The target is an archaeal Fe-S cluster protein.

Target sequence: MSYFFYENIMDHYKNPRNKGKLDFYDSEYGDSNPTCGDSVKIYLKVNGNKIEKISFEGSGCALSIASSSILTEMVKGTNLDDALNLSEKDIMNELGIKELGPNRIKCVALPVKVLKMAILSYKAKQL

Starting nanobody, numbered sequentially along the chain: EVQLVESGGGQVETGGSLRLSCQASGSTSSIALMAWFRQRPGKEREFVATIDLSDGDATYGSSVKGRFTISRDNAKSTVYLQMNSLKPEDTAVYYCYAHYRSDSSWGQGTQVTVSS

Here is the predicted structure of the unmutated complex.
């Protein structure tokens, strides 16, 4: 892994986008990864089939926070079904990361899983 | 386009087991994840379990964790819900869900009734 990607990760870690709790939200989901000690909770405000507002709360390593920061930026304003297509590889591409070891990839995968679960929780309520 | 057909519902006594099946047809190679939801009498539809079809990673709702197991058979385009230690509050219509591309499909549902 090149140090070139360090600056992108550190920017999102030190200046996380969308961090906090929404005043009003339609769904939420939280989970943790005991391997990394990470925790992530995502709040969604939905309008139609689009993510109108999104935020996260979390703690953990720089990679987990940076992944949550960039993930929430990537999906803001997008369709729910398009957001369900995302994977940890999409986050890695946006951060400029080509490969991660199995323990590190879990730090990126956690916010993706949490986002998908928040979307599915919302879809359940709509029926 | 994907069509989903649930089967395996029925009546069972408290403490019993049932296995639900959901068979997908159509553009099944495009399905990224499948899930089970349920609607209990007088309640909103709620999430039960989901499985990622690429790696088999499964997630469960808190009320069913430890009692229900979701599994897949990709060759048959089918997912299963093994329901053990059933309780009367598990009585519901169970719906299969699939997400594919920028769309999703729901099954028509199968009734599960757990008697006291």
């Amino acid at each position: 892994m090149s140090y070139f990607f360090y600056e992108n990760i550190m920017d999102h870690y030190k200046n996380p986008r969308n961090k906090g709790k929404l005043d009003f939200y339609d769904s939420e989901y939280g989970d943790s990864n005991p391997t990394c000690g990470d925790s992530v909770k995502i709040y969604l405000k939905v309008n139609g089939n689009k993510i109108e507002k999104i935020s996260f709360e979390g703690s953990g390593c720089a990679l987990s926070i940076a992944s949550s920061s960039i993930l929430t930026e990537m999906v803001k304003g997008t369709n729910l079904d398009d957001a369900l297509n995302l994977s940890e590889k999409d986050i890695m591409n946006e951060l400029g990361i080509k490969e991660l070891g199995p323990n590190r990839i879990k730090c990126v995968a956690l916010p993706v899983k949490v986002l998908k679960m928040a979307i599915l929780s919302y879809k359940a309520k709509q029926l | 386009e994907v069509q989903l057909v649930e089967s395996g519902g029925g009546q069972v006594e408290t403490g019993g087991s049932l296995r639900l099946s959901c068979q997908a047809s159509g553009s099944t190679s495009s399905i990224a994840l499948m899930a089970w939801f349920r609607q209990r009498p007088g309640k909103e539809r709620e999430f039960v379990a989901t499985i990622d079809l690429s790696d088999g990673d499964a997630t469960y709702g808190s009320s069913v964790k430890g009692r229900f197991t979701i599994s897949r058979d990709n060759a048959k385009s089918t997912v299963y819900l093994q329901m053990n230690s059933l309780k009367p509050e598990d009585t519901a219509v169970y719906y299969c869900y699939a997400h594919y591309r920028s769309d999703s499909s729901w099954g028509q549902g199968t009734q599960v009734t757990v008697s006291s």

All structures and binding effects here are model predictions, not experimental findings.

How is the bound state affected by changing the binder's threonine 50 to isoleucine and histidine 99 to tyrosine?

Prediction: It is greatly destabilised relative to the starting baseline. In CDR3, His99 rests against the target's Asp81 and Leu84 and hydrogen-bonds to its Asn85, while Thr50 in CDR2 only grazes target Met117 and Leu120. The variant cannot be placed reliably, and either edit could be responsible.

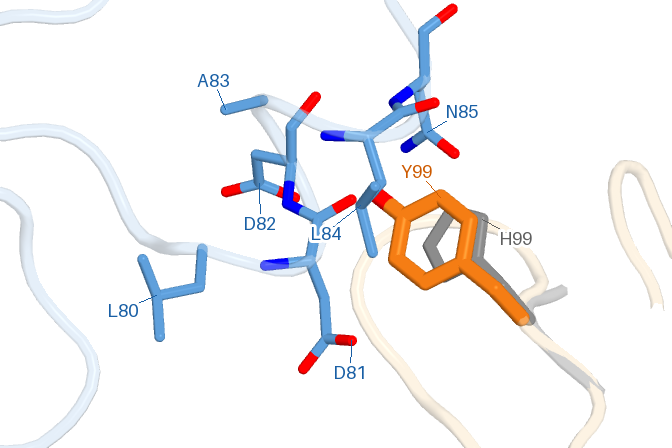
Histidine 99 to tyrosine, overlaid on the earlier pose near target Asp81, Leu84 and Asn85, with old side chains gray, new ones orange and target residues blue. Only one of the repeated predictions is pictured each time, with dashes for its possible hydrogen bonds; the text goes by what most predictions agree on, which may be fewer bonds.

Which way does affinity move with leucine 33 to alanine and leucine 53 to isoleucine?

Prediction: Downward. Alanine gives up the light contact that Leu33, in CDR1, makes with target Leu120, possibly leaving a hydrophobic patch uncovered. Position 53 in CDR2 has no lasting target contact in either form.

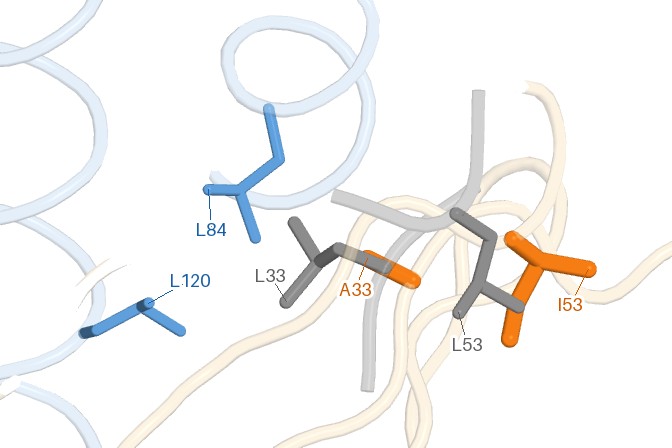
Leucine 33 to alanine and leucine 53 to isoleucine, with target Leu84 and Leu120.

Is the binder improved by serine 102 to glycine?

Prediction: It appears not; binding worsens. Both residues skim target Asp81, Asp82 and Asn85. The binder's Thr50 settles against target Met117, but its Arg101 loses a backbone hydrogen bond to Asn85, perhaps because glycine loosens CDR3.

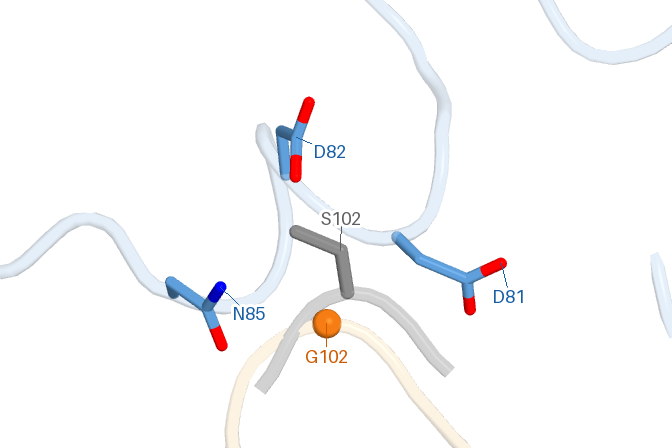
Serine 102 to glycine, with target Asp81, Asp82 and Asn85.

What does serine 104 to phenylalanine do to the bound state?

Prediction: It is destabilised. This CDR3 position brushes target Asp81 and Lys123 before and after, so the contacts offer no clear explanation. A hydrophobic ring may simply suit these charged neighbours poorly.

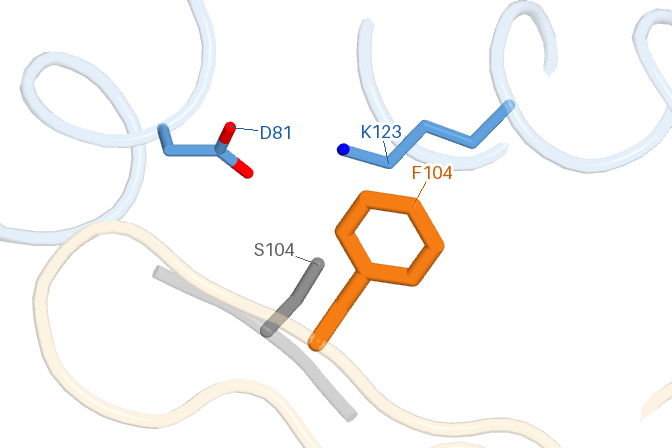
Serine 104 to phenylalanine, with target Asp81 and Lys123.

In which direction does leucine 33 to tryptophan take affinity?

Prediction: Downward. Where leucine just reaches target Leu120, tryptophan lies against Leu84, Lys116 and Leu120. However, the binder's Tyr97 loses contact with target Lys123, suggesting that the bulky double ring disturbs the fit nearby.

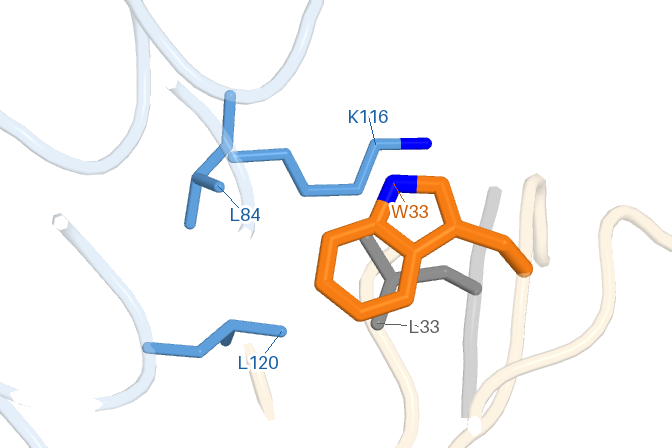
Leucine 33 to tryptophan, with target Leu84, Lys116 and Leu120.

Does the binder benefit from threonine 50 to leucine with histidine 99 to tyrosine?

Prediction: It appears not; binding worsens sharply. No dependable binding mode emerges. Tyrosine may be too long to reproduce histidine's hydrogen bond to target Asn85, though the larger side chain at position 50 could also contribute.

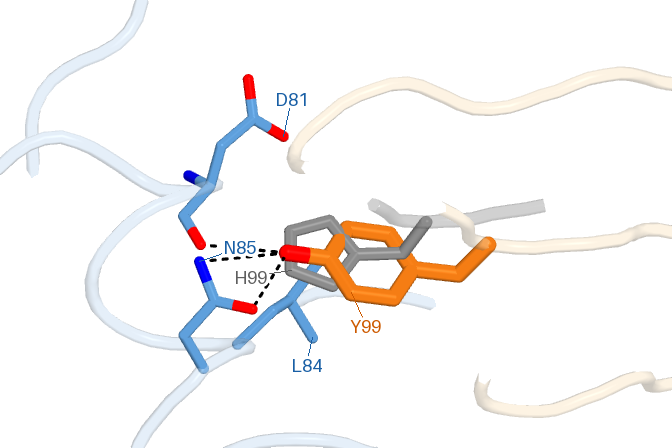
Histidine 99 to tyrosine, with target Asp81, Leu84 and Asn85.

How does the bound state respond to histidine 99 to phenylalanine and arginine 101 to threonine?

Prediction: It is strongly destabilised. Both original residues hydrogen-bond to target Asn85, Arg101 through its backbone. The variant's position is uncertain, but phenylalanine keeps a ring while discarding histidine's hydrogen-bonding nitrogens, a plausible cost.

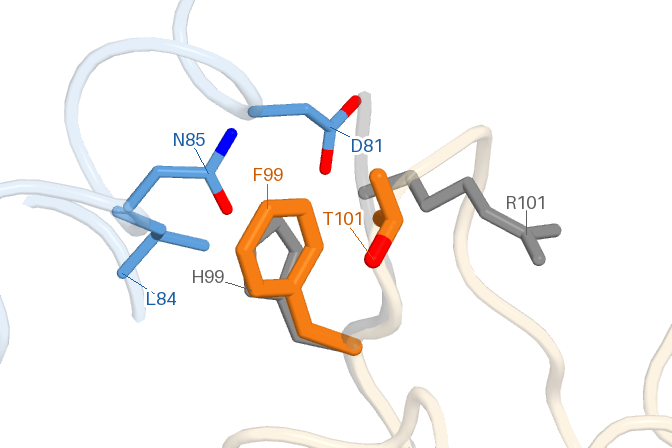
Histidine 99 to phenylalanine and arginine 101 to threonine, overlaid on the earlier pose with target Asp81, Leu84 and Asn85.

Where does affinity go with aspartate 52 to glutamate and arginine 101 to glycine?

Prediction: Upward, and this variant becomes the baseline. In CDR2, Asp52 has no stable partner, whereas glutamate, one carbon longer, forms a salt bridge with target Lys116. Gly101 keeps the backbone hydrogen bond to target Asn85, which needs no side chain. The salt bridge is an attractive explanation, but neither edit is tested alone.

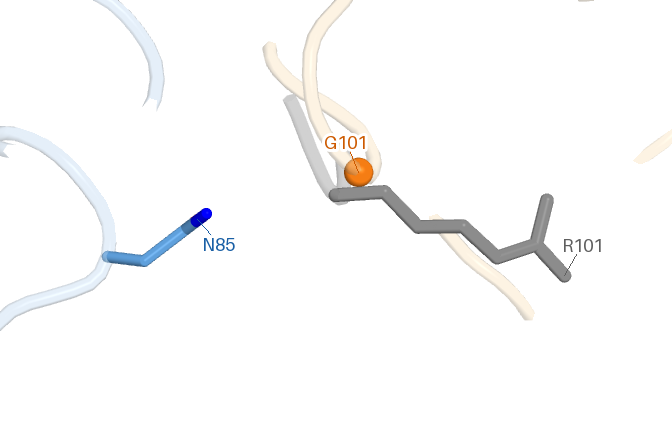
Arginine 101 to glycine, with target Asn85.

Is the binder improved by glycine 101 to aspartate and aspartate 103 to glutamate?

Prediction: It appears not; little changes. Position 101 again holds target Asn85 through its backbone, and position 103, also in CDR3, still only skims target Asp81. The baseline stays.

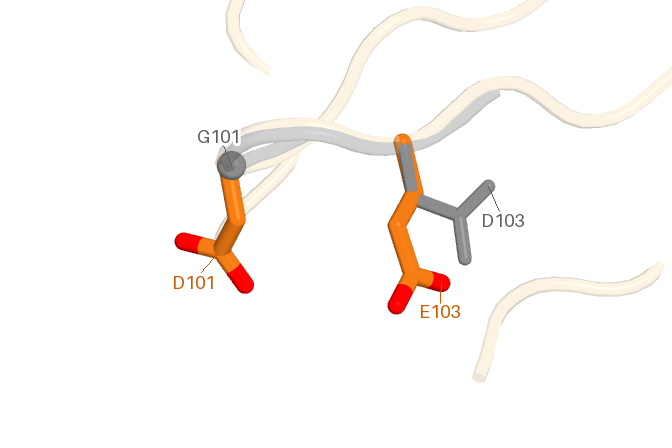
Glycine 101 to aspartate and aspartate 103 to glutamate, with no target residue near enough to draw.

What is the impact on the bound state of threonine 50 to serine and serine 104 to valine?

Prediction: It is severely destabilised. In this baseline Thr50 sits against target Met117 and Leu120, and serine lacks its methyl group. Valine meanwhile puts a hydrophobic branch where Ser104 brushes target Asp81 and Lys123. Either might matter, and the variant has no trustworthy placement to tell them apart.

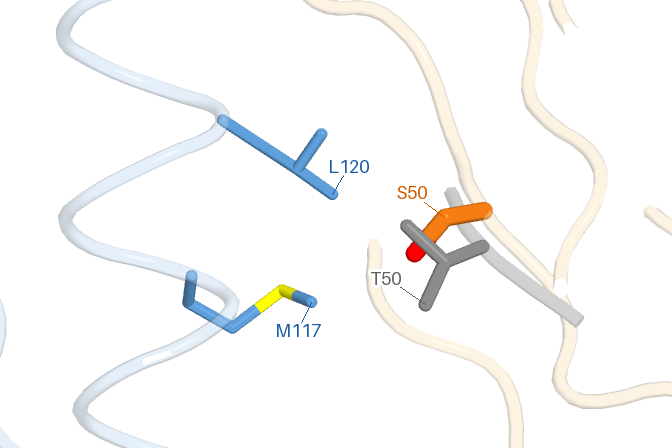
Threonine 50 to serine, with target Met117 and Leu120.

Which way does affinity move with leucine 33 to isoleucine and tyrosine 97 to phenylalanine?

Prediction: Essentially nowhere, so neither edit is kept. In CDR3, Phe97 covers target Leu120 and Lys123 as tyrosine does, suggesting that the hydroxyl is dispensable. Ile33 trades contact with Leu120 for glancing contacts with target Leu84 and Lys116. The binder's Ser104 gains a hydrogen bond to target Asp81 and its Trp106 meets target Ala124, without net benefit.

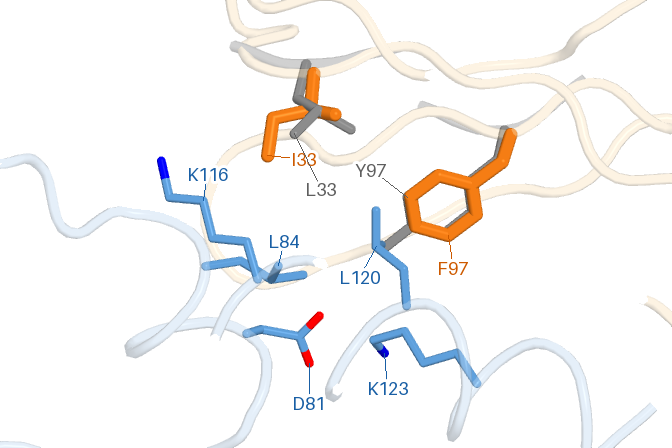
Leucine 33 to isoleucine and tyrosine 97 to phenylalanine, with target Asp81, Leu84, Lys116, Leu120 and Lys123.

Does histidine 99 to methionine make a better binder?

Prediction: It appears not; binding worsens greatly. Besides its close fit against the target, the baseline's His99 hydrogen-bonds to both Asn85 and the backbone of Asp81. Methionine is poorly equipped to replace those bonds, and this edit alone leaves the model unsure where the binder sits.

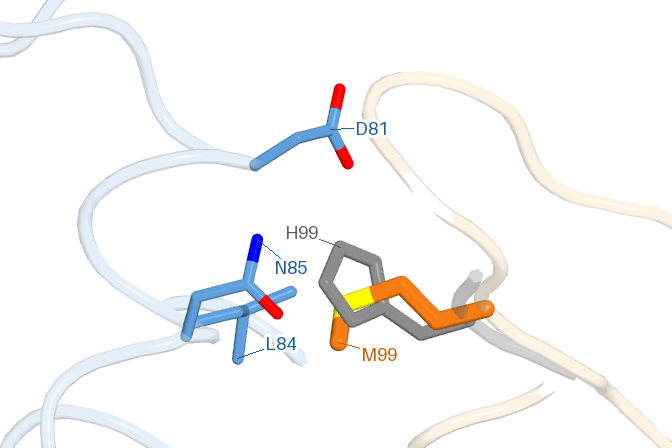
Histidine 99 to methionine, with target Asp81, Leu84 and Asn85.

How would you characterise the bound state after alanine 32 to threonine and aspartate 103 to threonine?

Prediction: It is stabilised, and both edits join the baseline. In CDR1, Thr32 just reaches target Asn85, where alanine has no regular contact. Thr103 grazes target Asp81 as aspartate does, but without the like charge. Reduced repulsion may help, although the two contributions cannot be separated.

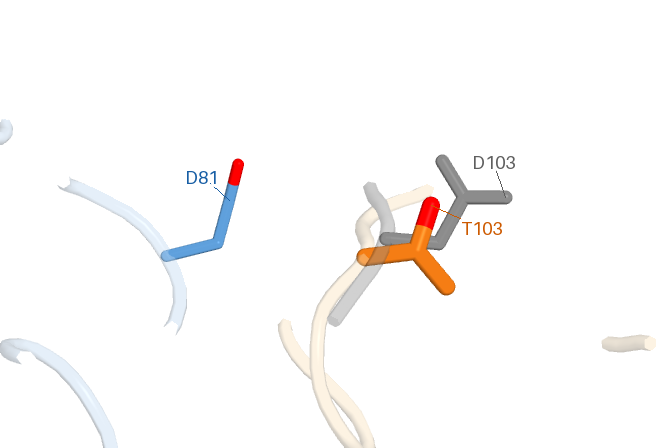
Aspartate 103 to threonine, with target Asp81.

What happens to affinity with leucine 33 to alanine and serine 104 to aspartate?

Prediction: It moves downward. Ala33 loses leucine's light contacts with target Lys116 and Leu120. Asp104 gains a salt bridge to target Lys123 but also brings negative charge close to target Asp81, which may offset the attraction.

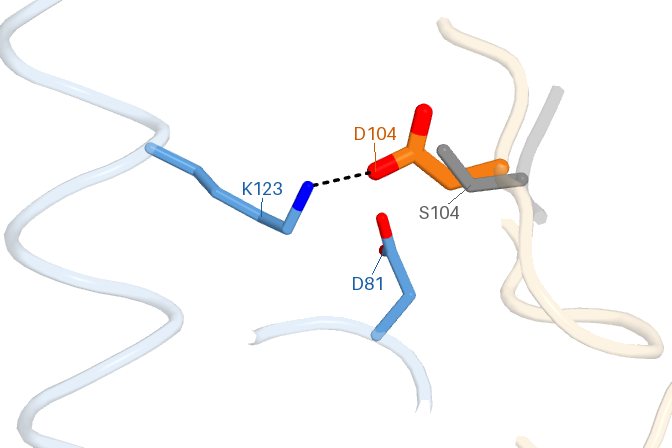
Serine 104 to aspartate, with target Asp81 and Lys123.

Is the binder improved by tyrosine 97 to asparagine and histidine 99 to arginine?

Prediction: It appears not; binding is far weaker. The variant finds no reliable orientation. Asparagine removes the ring covering target Leu120 and Lys123, while arginine puts a long, charged chain where histidine fits among target Asp81, Leu84 and Asn85. Both are plausible liabilities.

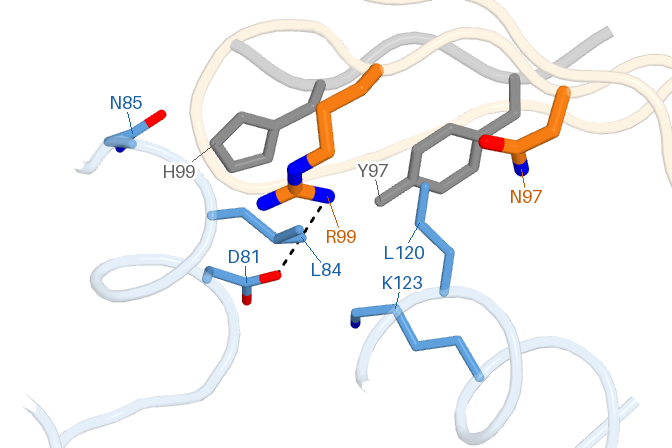
Tyrosine 97 to asparagine and histidine 99 to arginine, with target Asp81, Leu84, Asn85, Leu120 and Lys123.

How does leucine 33 to phenylalanine affect the bound state?

Prediction: It is stabilised, and Phe33 enters the baseline. Leucine only brushes target Lys116 and Leu120, whereas the ring nestles against both and Leu84, although the binder's Thr50 loses contact with target Met117. Tryptophan reaches the same three residues in an earlier baseline, but here the binder's Tyr97 keeps its hold on target Lys123. A single ring seems to fill the space without crowding it.

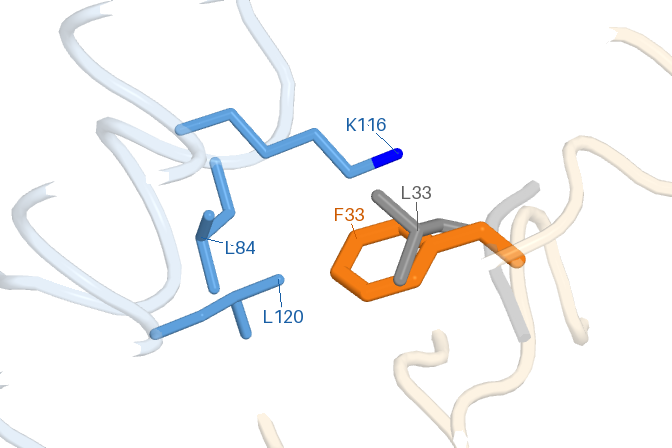
Leucine 33 to phenylalanine, with target Leu84, Lys116 and Leu120.

In which direction does histidine 99 to lysine shift affinity?

Prediction: Steeply downward. Lysine retains the contacts with target Asp81 and Leu84 and the hydrogen bonds to Asn85 and the Asp81 backbone, so the contacts do not explain the drop. Together with the other replacements, this suggests that histidine's compact, polar ring matters beyond the bonds it makes.

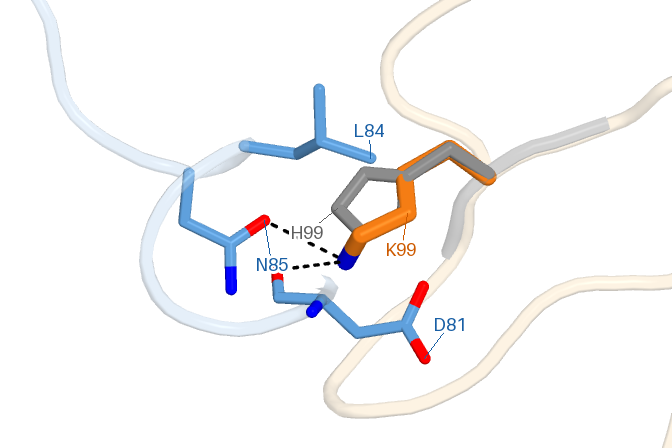
Histidine 99 to lysine, with target Asp81, Leu84 and Asn85.

Does the binder gain from tyrosine 97 to tryptophan and serine 104 to histidine?

Prediction: It appears not; binding worsens greatly. Trp97 adds target Leu84 to the existing Leu120 and Lys123 contacts, and His104 hydrogen-bonds to target Asp81, which serine only skims. Yet the binder's Phe33 loses contact with target Lys116. The larger side chains may crowd the interface, though neither can be singled out.

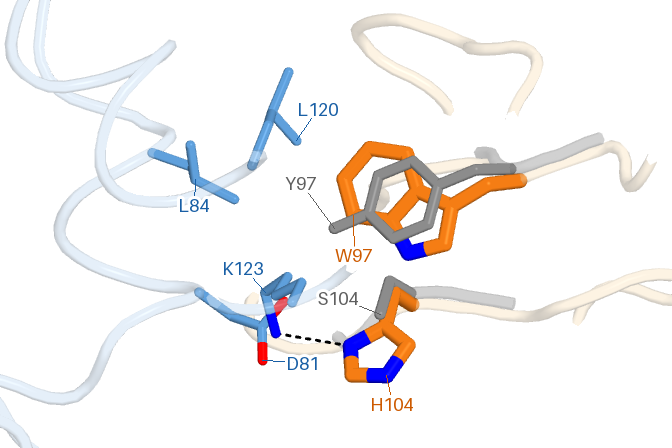
Tyrosine 97 to tryptophan and serine 104 to histidine, with target Asp81, Leu84, Leu120 and Lys123.

The best design overall carries alanine 32 to threonine, leucine 33 to phenylalanine, aspartate 52 to glutamate, arginine 101 to glycine and aspartate 103 to threonine. Its interface is modelled with confidence, and it is predicted to bind far better than the starting nanobody.

Final sequence: EVQLVESGGGQVETGGSLRLSCQASGSTSSITFMAWFRQRPGKEREFVATIELSDGDATYGSSVKGRFTISRDNAKSTVYLQMNSLKPEDTAVYYCYAHYGSTSSWGQGTQVTVSS

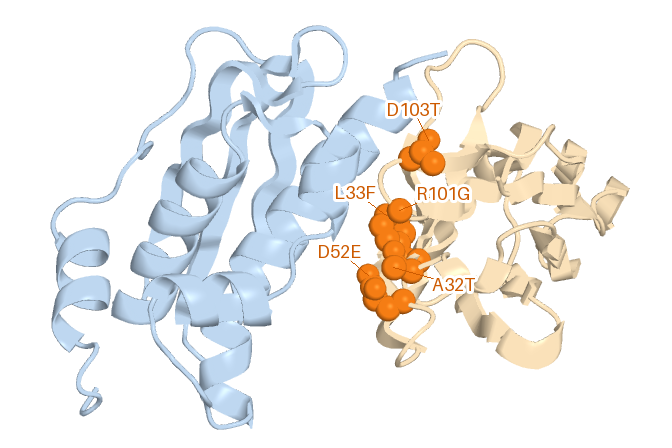
The final complex, with the target pale blue, the binder pale orange and side chains that differ from the start as orange spheres.

Against this largely helical site, the predictions favor hydrophobic cover of the right size. The binder's Phe33 spans target Leu84, Lys116 and Leu120, and a single aromatic ring at position 97 covers Leu120 and Lys123. Framework residues Phe37, Arg45 and Phe47, with Thr59 in CDR2, extend the interface across target Lys113, Met117, Leu120 and Ala124.

Among polar contacts, the predictions most strongly favor keeping the binder's His99 against target Asp81, Leu84 and Asn85. Binder position 101 needs to offer its backbone to Asn85, and Ser102 hydrogen-bonds to target Asp82 in the final model. Glu52, paired with target Lys116, and threonines at 32 and 103 are also favored, though each arrives alongside another edit.

The predictions argue against replacing the binder's His99, putting glycine at 102, or putting tryptophan at 33 or phenylalanine at 104. With less certainty, since the edits are paired, they discourage alanine at 33, asparagine or tryptophan at 97, other changes to Ser104 and changes to Thr50. Extra contacts seem to help only when the surrounding fit is largely preserved.